# Changing a helical minibinder against RNA pyrophosphohydrolase

The starting design was a 72-residue minibinder that laid two helices and its N-terminal loop against a gammaproteobacterial RNA pyrophosphohydrolase. All structures and binding effects described here were computed, not measured.

Target sequence: MIDKDGYRANVAIVLLNSRNRLFWGQRKNRTSWQFPQGGVNPNETPLQAMYRELYEEVGLRPHDVEVVASTRDWFIYDIPESLVRKNSPCCIGQKQKWFLLKLKTSENNIDLEANATPEFDNWRWVSYWYPINHVVYFKQEVYKKALTYFKDYIER

Starting binder: QGITLADLMKDFENLQKELEEVLENGVPENPENGSASDPEEALKDIEAQRAYLIKQLKEEMADNKKMMAKLQ

The two are predicted to dock like this:
Amino acid sequence: MIDKDGYRANVAIVLLNSRNRLFWGQRKNRTSWQFPQGGVNPNETPLQAMYRELYEEVGLRPHDVEVVASTRDWFIYDIPESLVRKNSPCCIGQKQKWFLLKLKTSENNIDLEANATPEFDNWRWVSYWYPINHVVYFKQEVYKKALTYFKDYIER
Amino acid sequence: QGITLADLMKDFENLQKELEEVLENGVPENPENGSASDPEEALKDIEAQRAYLIKQLKEEMADNKKMMAKLQ
């Protein structure tokens, strides 16, 4: 759903393992890597969308994770005009609610093929600050903002 | 609240510790490695995984050092 300013509602997931390393997924058939993310469907809350995307992209269910924190405000980024889908409504970017999760079960439960149309075809754990310089350039500031906000929930 | 030198040093120390563990003890066994029918191929796969992990850890440490340098 796109708001009056042209932003699509979206959720993003920071998934920690027991060493506080982050799930980092390689997009299927691409060289780019990112956190799990996806749009909020009509009649979904951001929390409901987060659990749906967690399953669809990572194969994990609500009982596999603990929700440690989430953002109250939308974090916004614009999509470069050259990358806007031709058949999409006039969408200039995304507004995201971010969720910090901790894996509670074996990482062997991660299943990138839980959905018939996988988002990722490879994944690995990375150090906490690694993603801010390795995600696509137009997401780097929102990643920095989210990870900086979440750092206080894992340093205690 | 920005990223601090202490934040980056904590990550660097954890990466260094993990690199030292891999260099000394090898890569934790992957279930797929344990099921290989050809021992020579299984060993090659384990050594390739080790080399990849070492390279990855060194790249992350170098990236971290660049970030620390920008704060100074």

The interface centred on the target's R124–Y130 stretch. Binder residues D11 and E60 hydrogen-bonded to its backbone, while I3, D7, L8 and M67 gathered around the target's W129. This design was the initial baseline.

## Step 1: D7W, Q56M, E60R

Binder D7 and E60 had formed salt bridges with target K151 and R21, and Q56 had bonded to the target's W125 backbone. Replacing all three was predicted to impair binding severely. No reliable pose emerged, possibly because both bridges were removed and an arginine faced a positive patch.

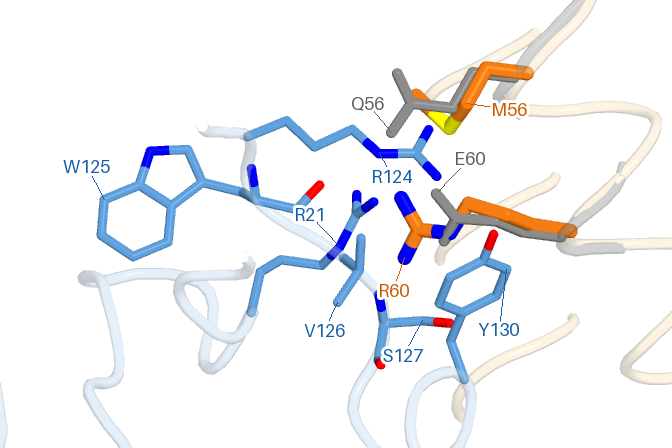
E60R and Q56M overlaid on the baseline pose near target R21 and R124, with old side chains gray, new ones orange and target residues blue. Only one of the repeated predictions is pictured each time, with dashes for its possible hydrogen bonds; the discussion ignores those that don't recur across predictions.

## Step 2: L15F, D63P, M67A

The original residues had rested against target S127, H134 and W129, respectively. The modelled interaction got much weaker, with no convincing placement. Proline may have disrupted the second helix, though its effect was not isolated.

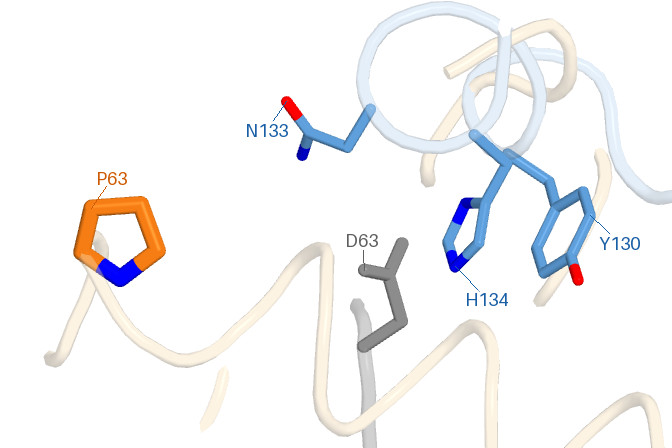
D63P overlaid on the baseline pose near target Y130 and H134.

## Step 3: D11G, E60S, D63K

Binder D11 had bonded to the backbone of target Y128 and W129, E60 had bonded to target S127, and D63 had touched target H134. Predicted affinity was far lower and the pose uncertain. Glycine and serine probably could not reproduce those hydrogen bonds.

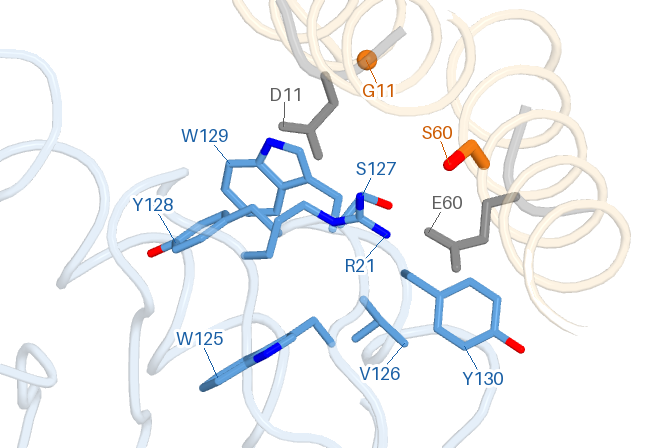
E60S and D11G overlaid on the baseline pose along target S127–Y130.

## Step 4: E60D

Besides its bonds to target R21 and S127, binder E60 had lain against target V126 and Y130. Shortening it by one methylene was predicted to impair binding sharply, and no dependable pose remained. Aspartate kept the charge, which suggested that reach mattered here.

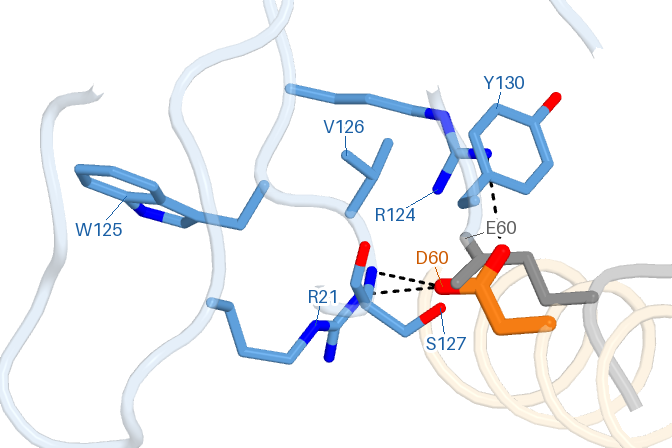
E60D beside target R21, V126, S127 and Y130.

## Step 5: Q1M, L15I, M67V

Binder Q1 had grazed target T148 and D152, while L15 and M67 had met target S127 and W129. The result was a far weaker modelled interaction without a clear pose. Isoleucine and valine branch near the backbone and may have suited these helical sites poorly.

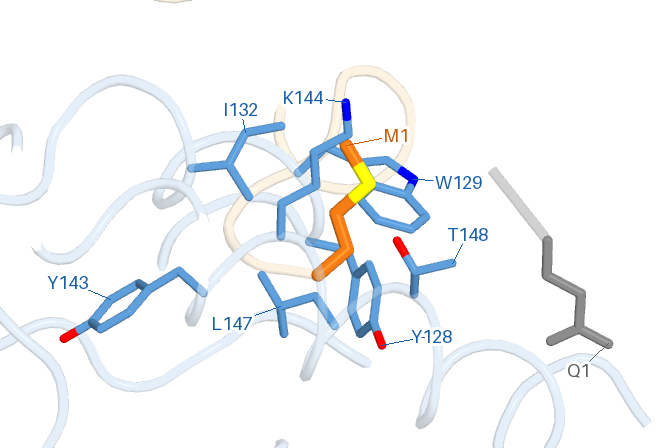
Q1M overlaid on the baseline pose near target K144 and T148.

## Step 6: E18D, E60K, D63N

Both binder glutamates had paired with target R21, and D63 had leaned on target H134. Predicted affinity fell steeply. The binder could not be placed reliably, perhaps because one partner of that arginine was shortened and the other turned positive.

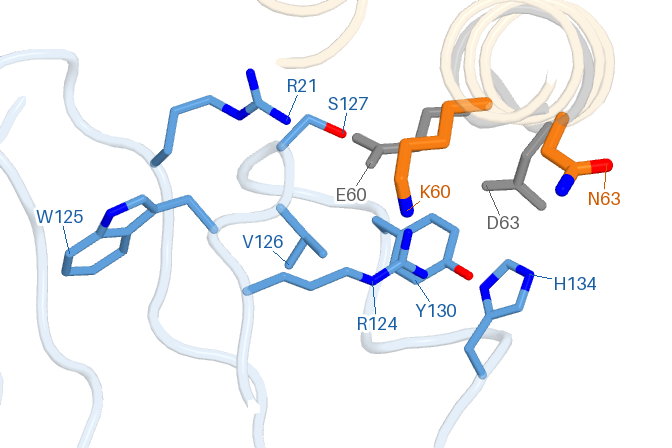
E60K and D63N overlaid on the baseline pose near target R21 and H134.

## Step 7: Q1N, L8M, L57Q

Binder L8 had contacted target W129, whereas Q1 and L57 had only brushed the target. Together these changes were predicted to impair binding greatly. With no trustworthy pose, the contacts offered little explanation.

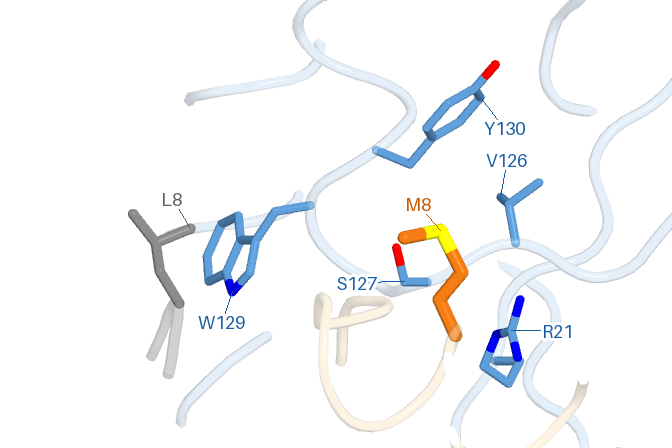
L8M overlaid on the baseline pose near target W129.

## Step 8: N33R

Binder N33 sat in a loop without lasting target contact. Predicted affinity was essentially unchanged, and the change was not kept. Arginine found no steady partner either, which probably explained the indifference.

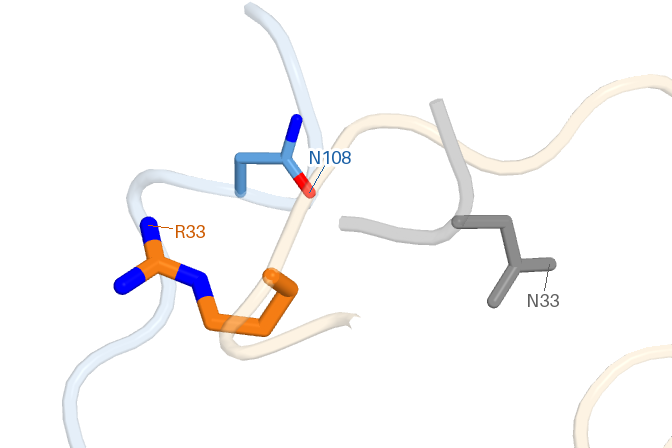
N33R and target N108, with the old binder overlaid on the new pose.

## Step 9: Q1V, D11S, Q56E

Binder D11 and Q56 had both bonded to the target backbone, with Q1 at the fringe. The modelled interaction became much weaker. The binder adopted a different pose, its S11 bonding to target T45, possibly because the original site had lost its polar anchors.

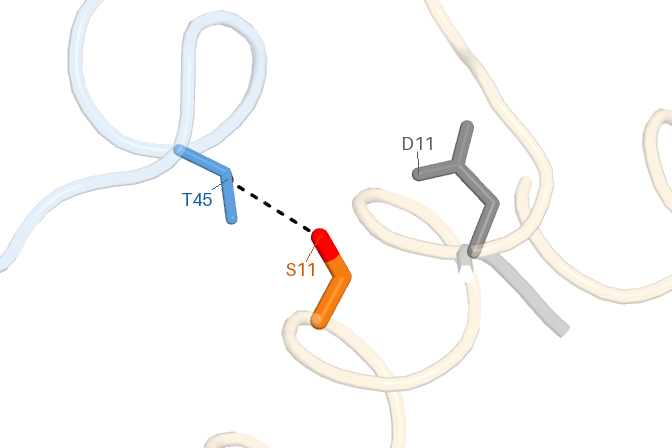
D11S and target T45, with the old binder overlaid on the new pose.

## Step 10: D11Q, L15K, E18Q

These first-helix residues had engaged the target's S127–W129 loop and R21. Changing them left predicted affinity far lower and the pose unresolved. Removing two acids and adding a lysine plausibly suited this basic surface poorly.

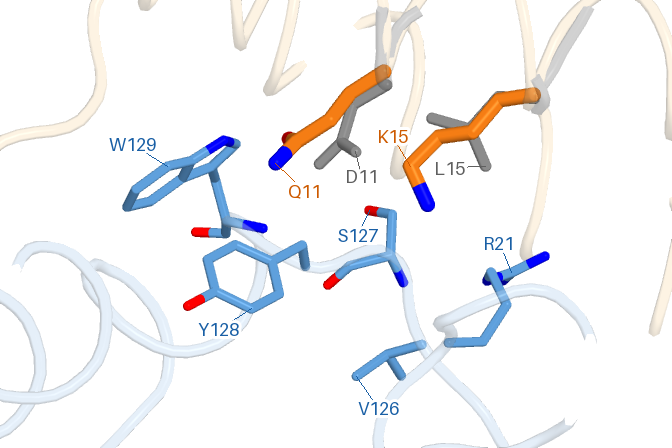
D11Q and L15K overlaid on the baseline pose near target S127–W129.

## Step 11: D11E

Binder D11 had nestled against target Y128 and W129, bonding to their backbone. Lengthening it was predicted to impair binding badly, with no credible pose. Aspartate readily accepts hydrogen bonds from neighbouring backbone NH groups, and glutamate probably overshot them.

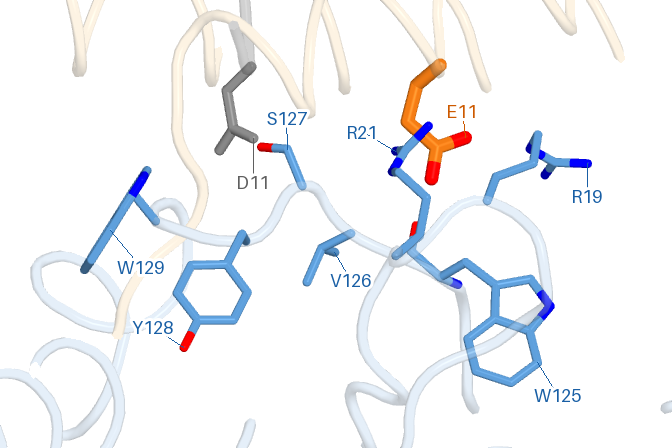
D11E overlaid on the baseline pose near target Y128 and W129.

## Step 12: I3P

In the binder's N-terminal loop, I3 had touched target W129 and K144. Proline was predicted to improve binding, and this variant became the baseline.

Binder P3 now sat against target W129 and I132, and the G2 backbone gained a hydrogen bond to target T148. Binder D7 and D11 lost packing against target K151 and W129, respectively, but kept their polar bonds. Proline restricts the backbone, so it may have held the loop in a useful shape while presenting a compact nonpolar ring.

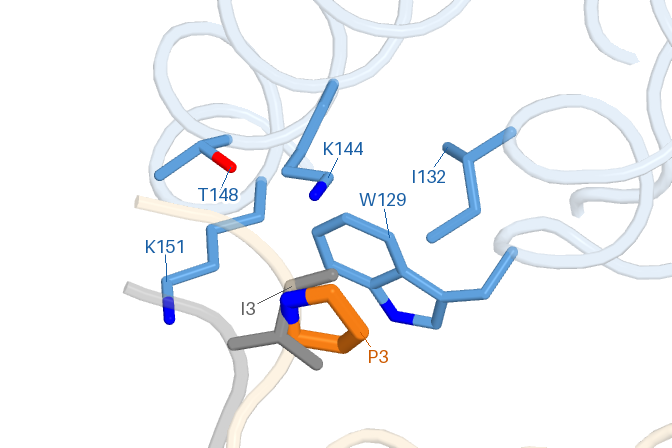
I3P beside target W129, I132, K144 and T148.

## Step 13: L15P

Binder L15 had rested on target S127. Against the I3P baseline, the modelled interaction was far weaker and lacked a settled pose. Proline cannot donate a backbone hydrogen bond and likely distorted the first helix.

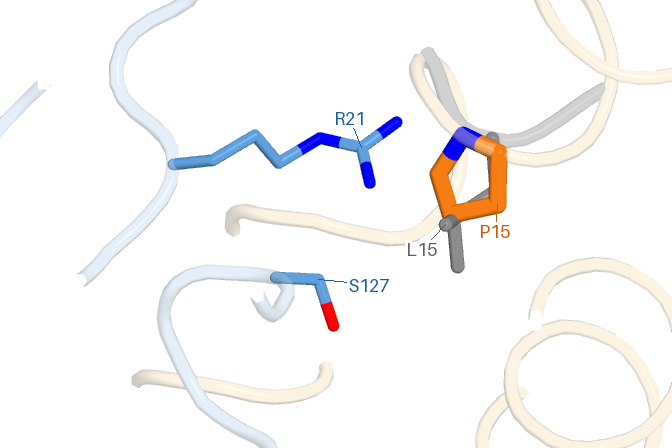
L15P overlaid on the baseline pose near target R21 and S127.

## Step 14: G2F, L8I, K10Y

Binder G2 had bonded to target T148, L8 had met target W129, and K10 had no steady partner. Predicted affinity dropped heavily, and placement became unreliable. Replacing glycine may have upset the loop's shape, although either other change could have contributed.

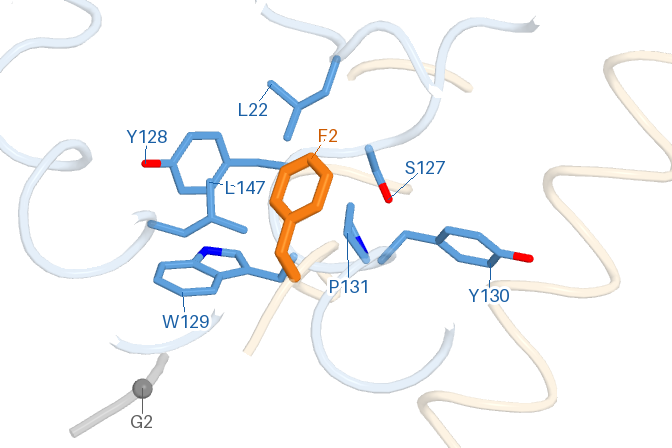
G2F overlaid on the baseline pose near target Y128 and W129.

## Step 15: E60D

In this baseline, binder E60 paired with target R124 while still contacting V126, S127 and Y130. Aspartate was again predicted to impair binding strongly. It kept the salt bridge and the bond to the target's S127 backbone, but lost the packing and the bond to that serine's side chain. Charge pairing apparently could not compensate for shorter reach.

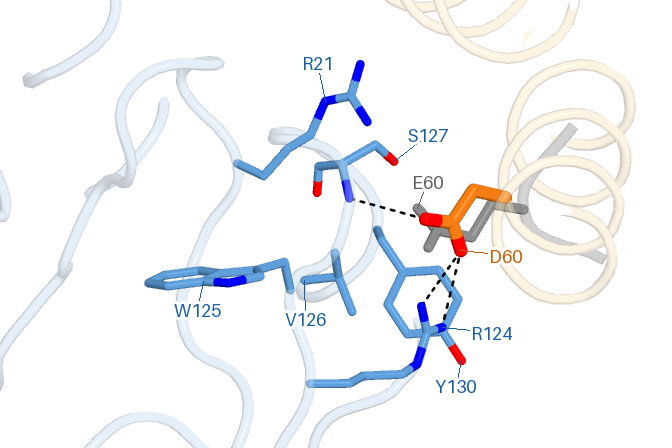
E60D beside target R124, V126, S127 and Y130.

## Step 16: K10V, L15A, M67K

Binder K10 had lacked steady contact, L15 had touched target S127, and M67 had covered target W129 and I132. The modelled interaction weakened greatly. Binder A15 lost contact, K67 traded packing on target W129 for a bond to its backbone, and E60 lost its bond to the target's S127 side chain. Thinner nonpolar packing may have loosened the interface.

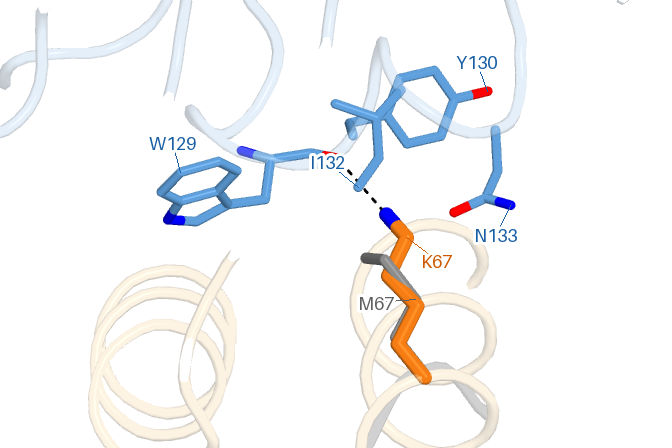
M67K beside target W129, I132 and N133.

## Step 17: Q1R, D7H, E18D

Binder D7 and E18 had paired with target K151 and R21, while Q1 had skimmed target K144 and T148. Predicted affinity was much lower, with no dependable pose. Disturbed salt bridges and added positive charge near the target's lysines were plausible causes.

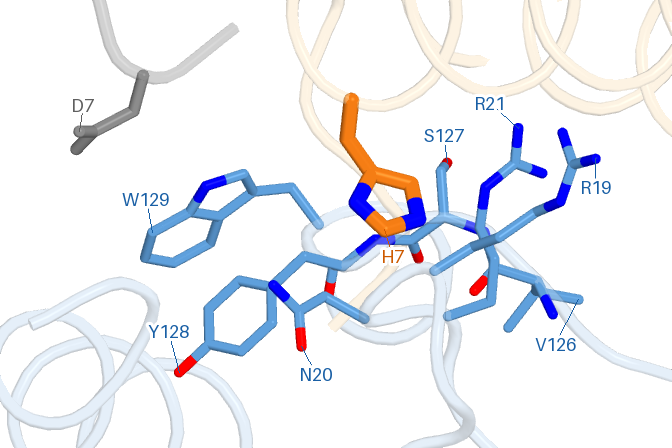
D7H overlaid on the baseline pose near target Y128 and W129.

## Step 18: N14S, P31Q, E60Q

Binder N14 and P31 had made no lasting target contacts, whereas E60 had engaged target R124, V126, S127 and Y130. The modelled interaction got stronger, and all three changes joined I3P in the baseline.

Binder S14 bonded to target R21 through both backbone and side chain, E18 gained contact with target R19, and Q31 had no steady partner. Binder Q60 gave up the salt bridge and the bond to the target's S127 side chain, but retained the packing and backbone bond. Glutamine matches glutamate's length, which fitted the idea that reach mattered more than charge. Still, no single change could be credited.

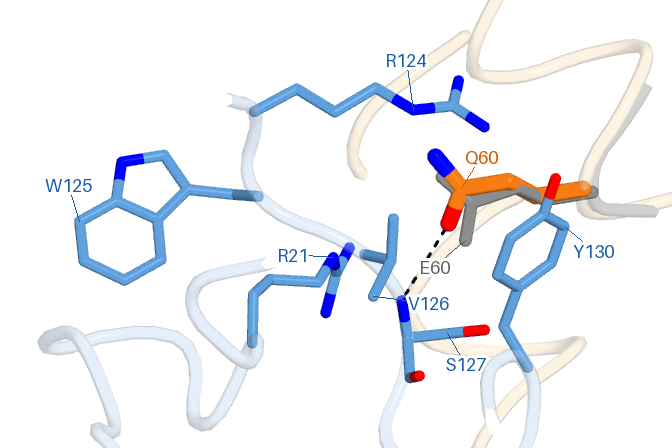
E60Q beside target V126, S127 and Y130.

## Step 19: D11E

Binder D11 lay against target S127 and Y128 and still bonded to the backbone of Y128 and W129. With glutamate, predicted affinity was again far lower and no reliable pose emerged. The site seemed too closely fitted for an extra methylene.

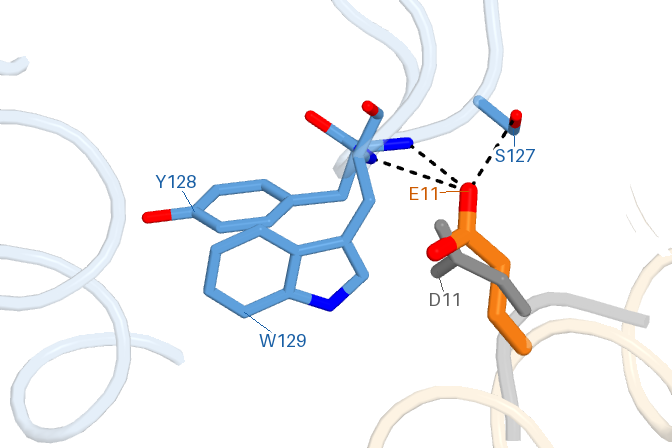
D11E beside target S127, Y128 and W129.

## The resulting design: I3P, N14S, P31Q, E60Q

The best design came from step 18. It had a confidently modelled interface and far higher predicted affinity than the start.

Final binder: QGPTLADLMKDFESLQKELEEVLENGVPENQENGSASDPEEALKDIEAQRAYLIKQLKEQMADNKKMMAKLQ

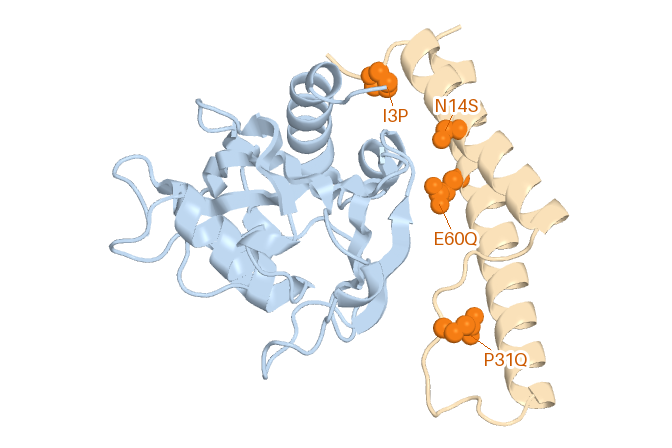
The whole final complex, with the target pale blue, the binder pale orange and side chains changed from the start as orange spheres.

## What this target wants

The predictions favored precisely sized polar side chains against the target's S127–W129 backbone: aspartate at binder position 11, and glutamine or glutamate at 60. They also favored proline at loop position 3, beside target W129 and I132.

The best model kept nonpolar binder residues L8 and M67 around target W129, and L15 on target S127. Binder acids D7, E18 and E21 paired with target K151, R21 and R19, and binder S14 added hydrogen bonds. Those preferences were less certain, resting mostly on contacts and combined changes.

The predictions argued against proline within the helices, lengthening binder position 11 and shortening position 60, even when the charge stayed the same.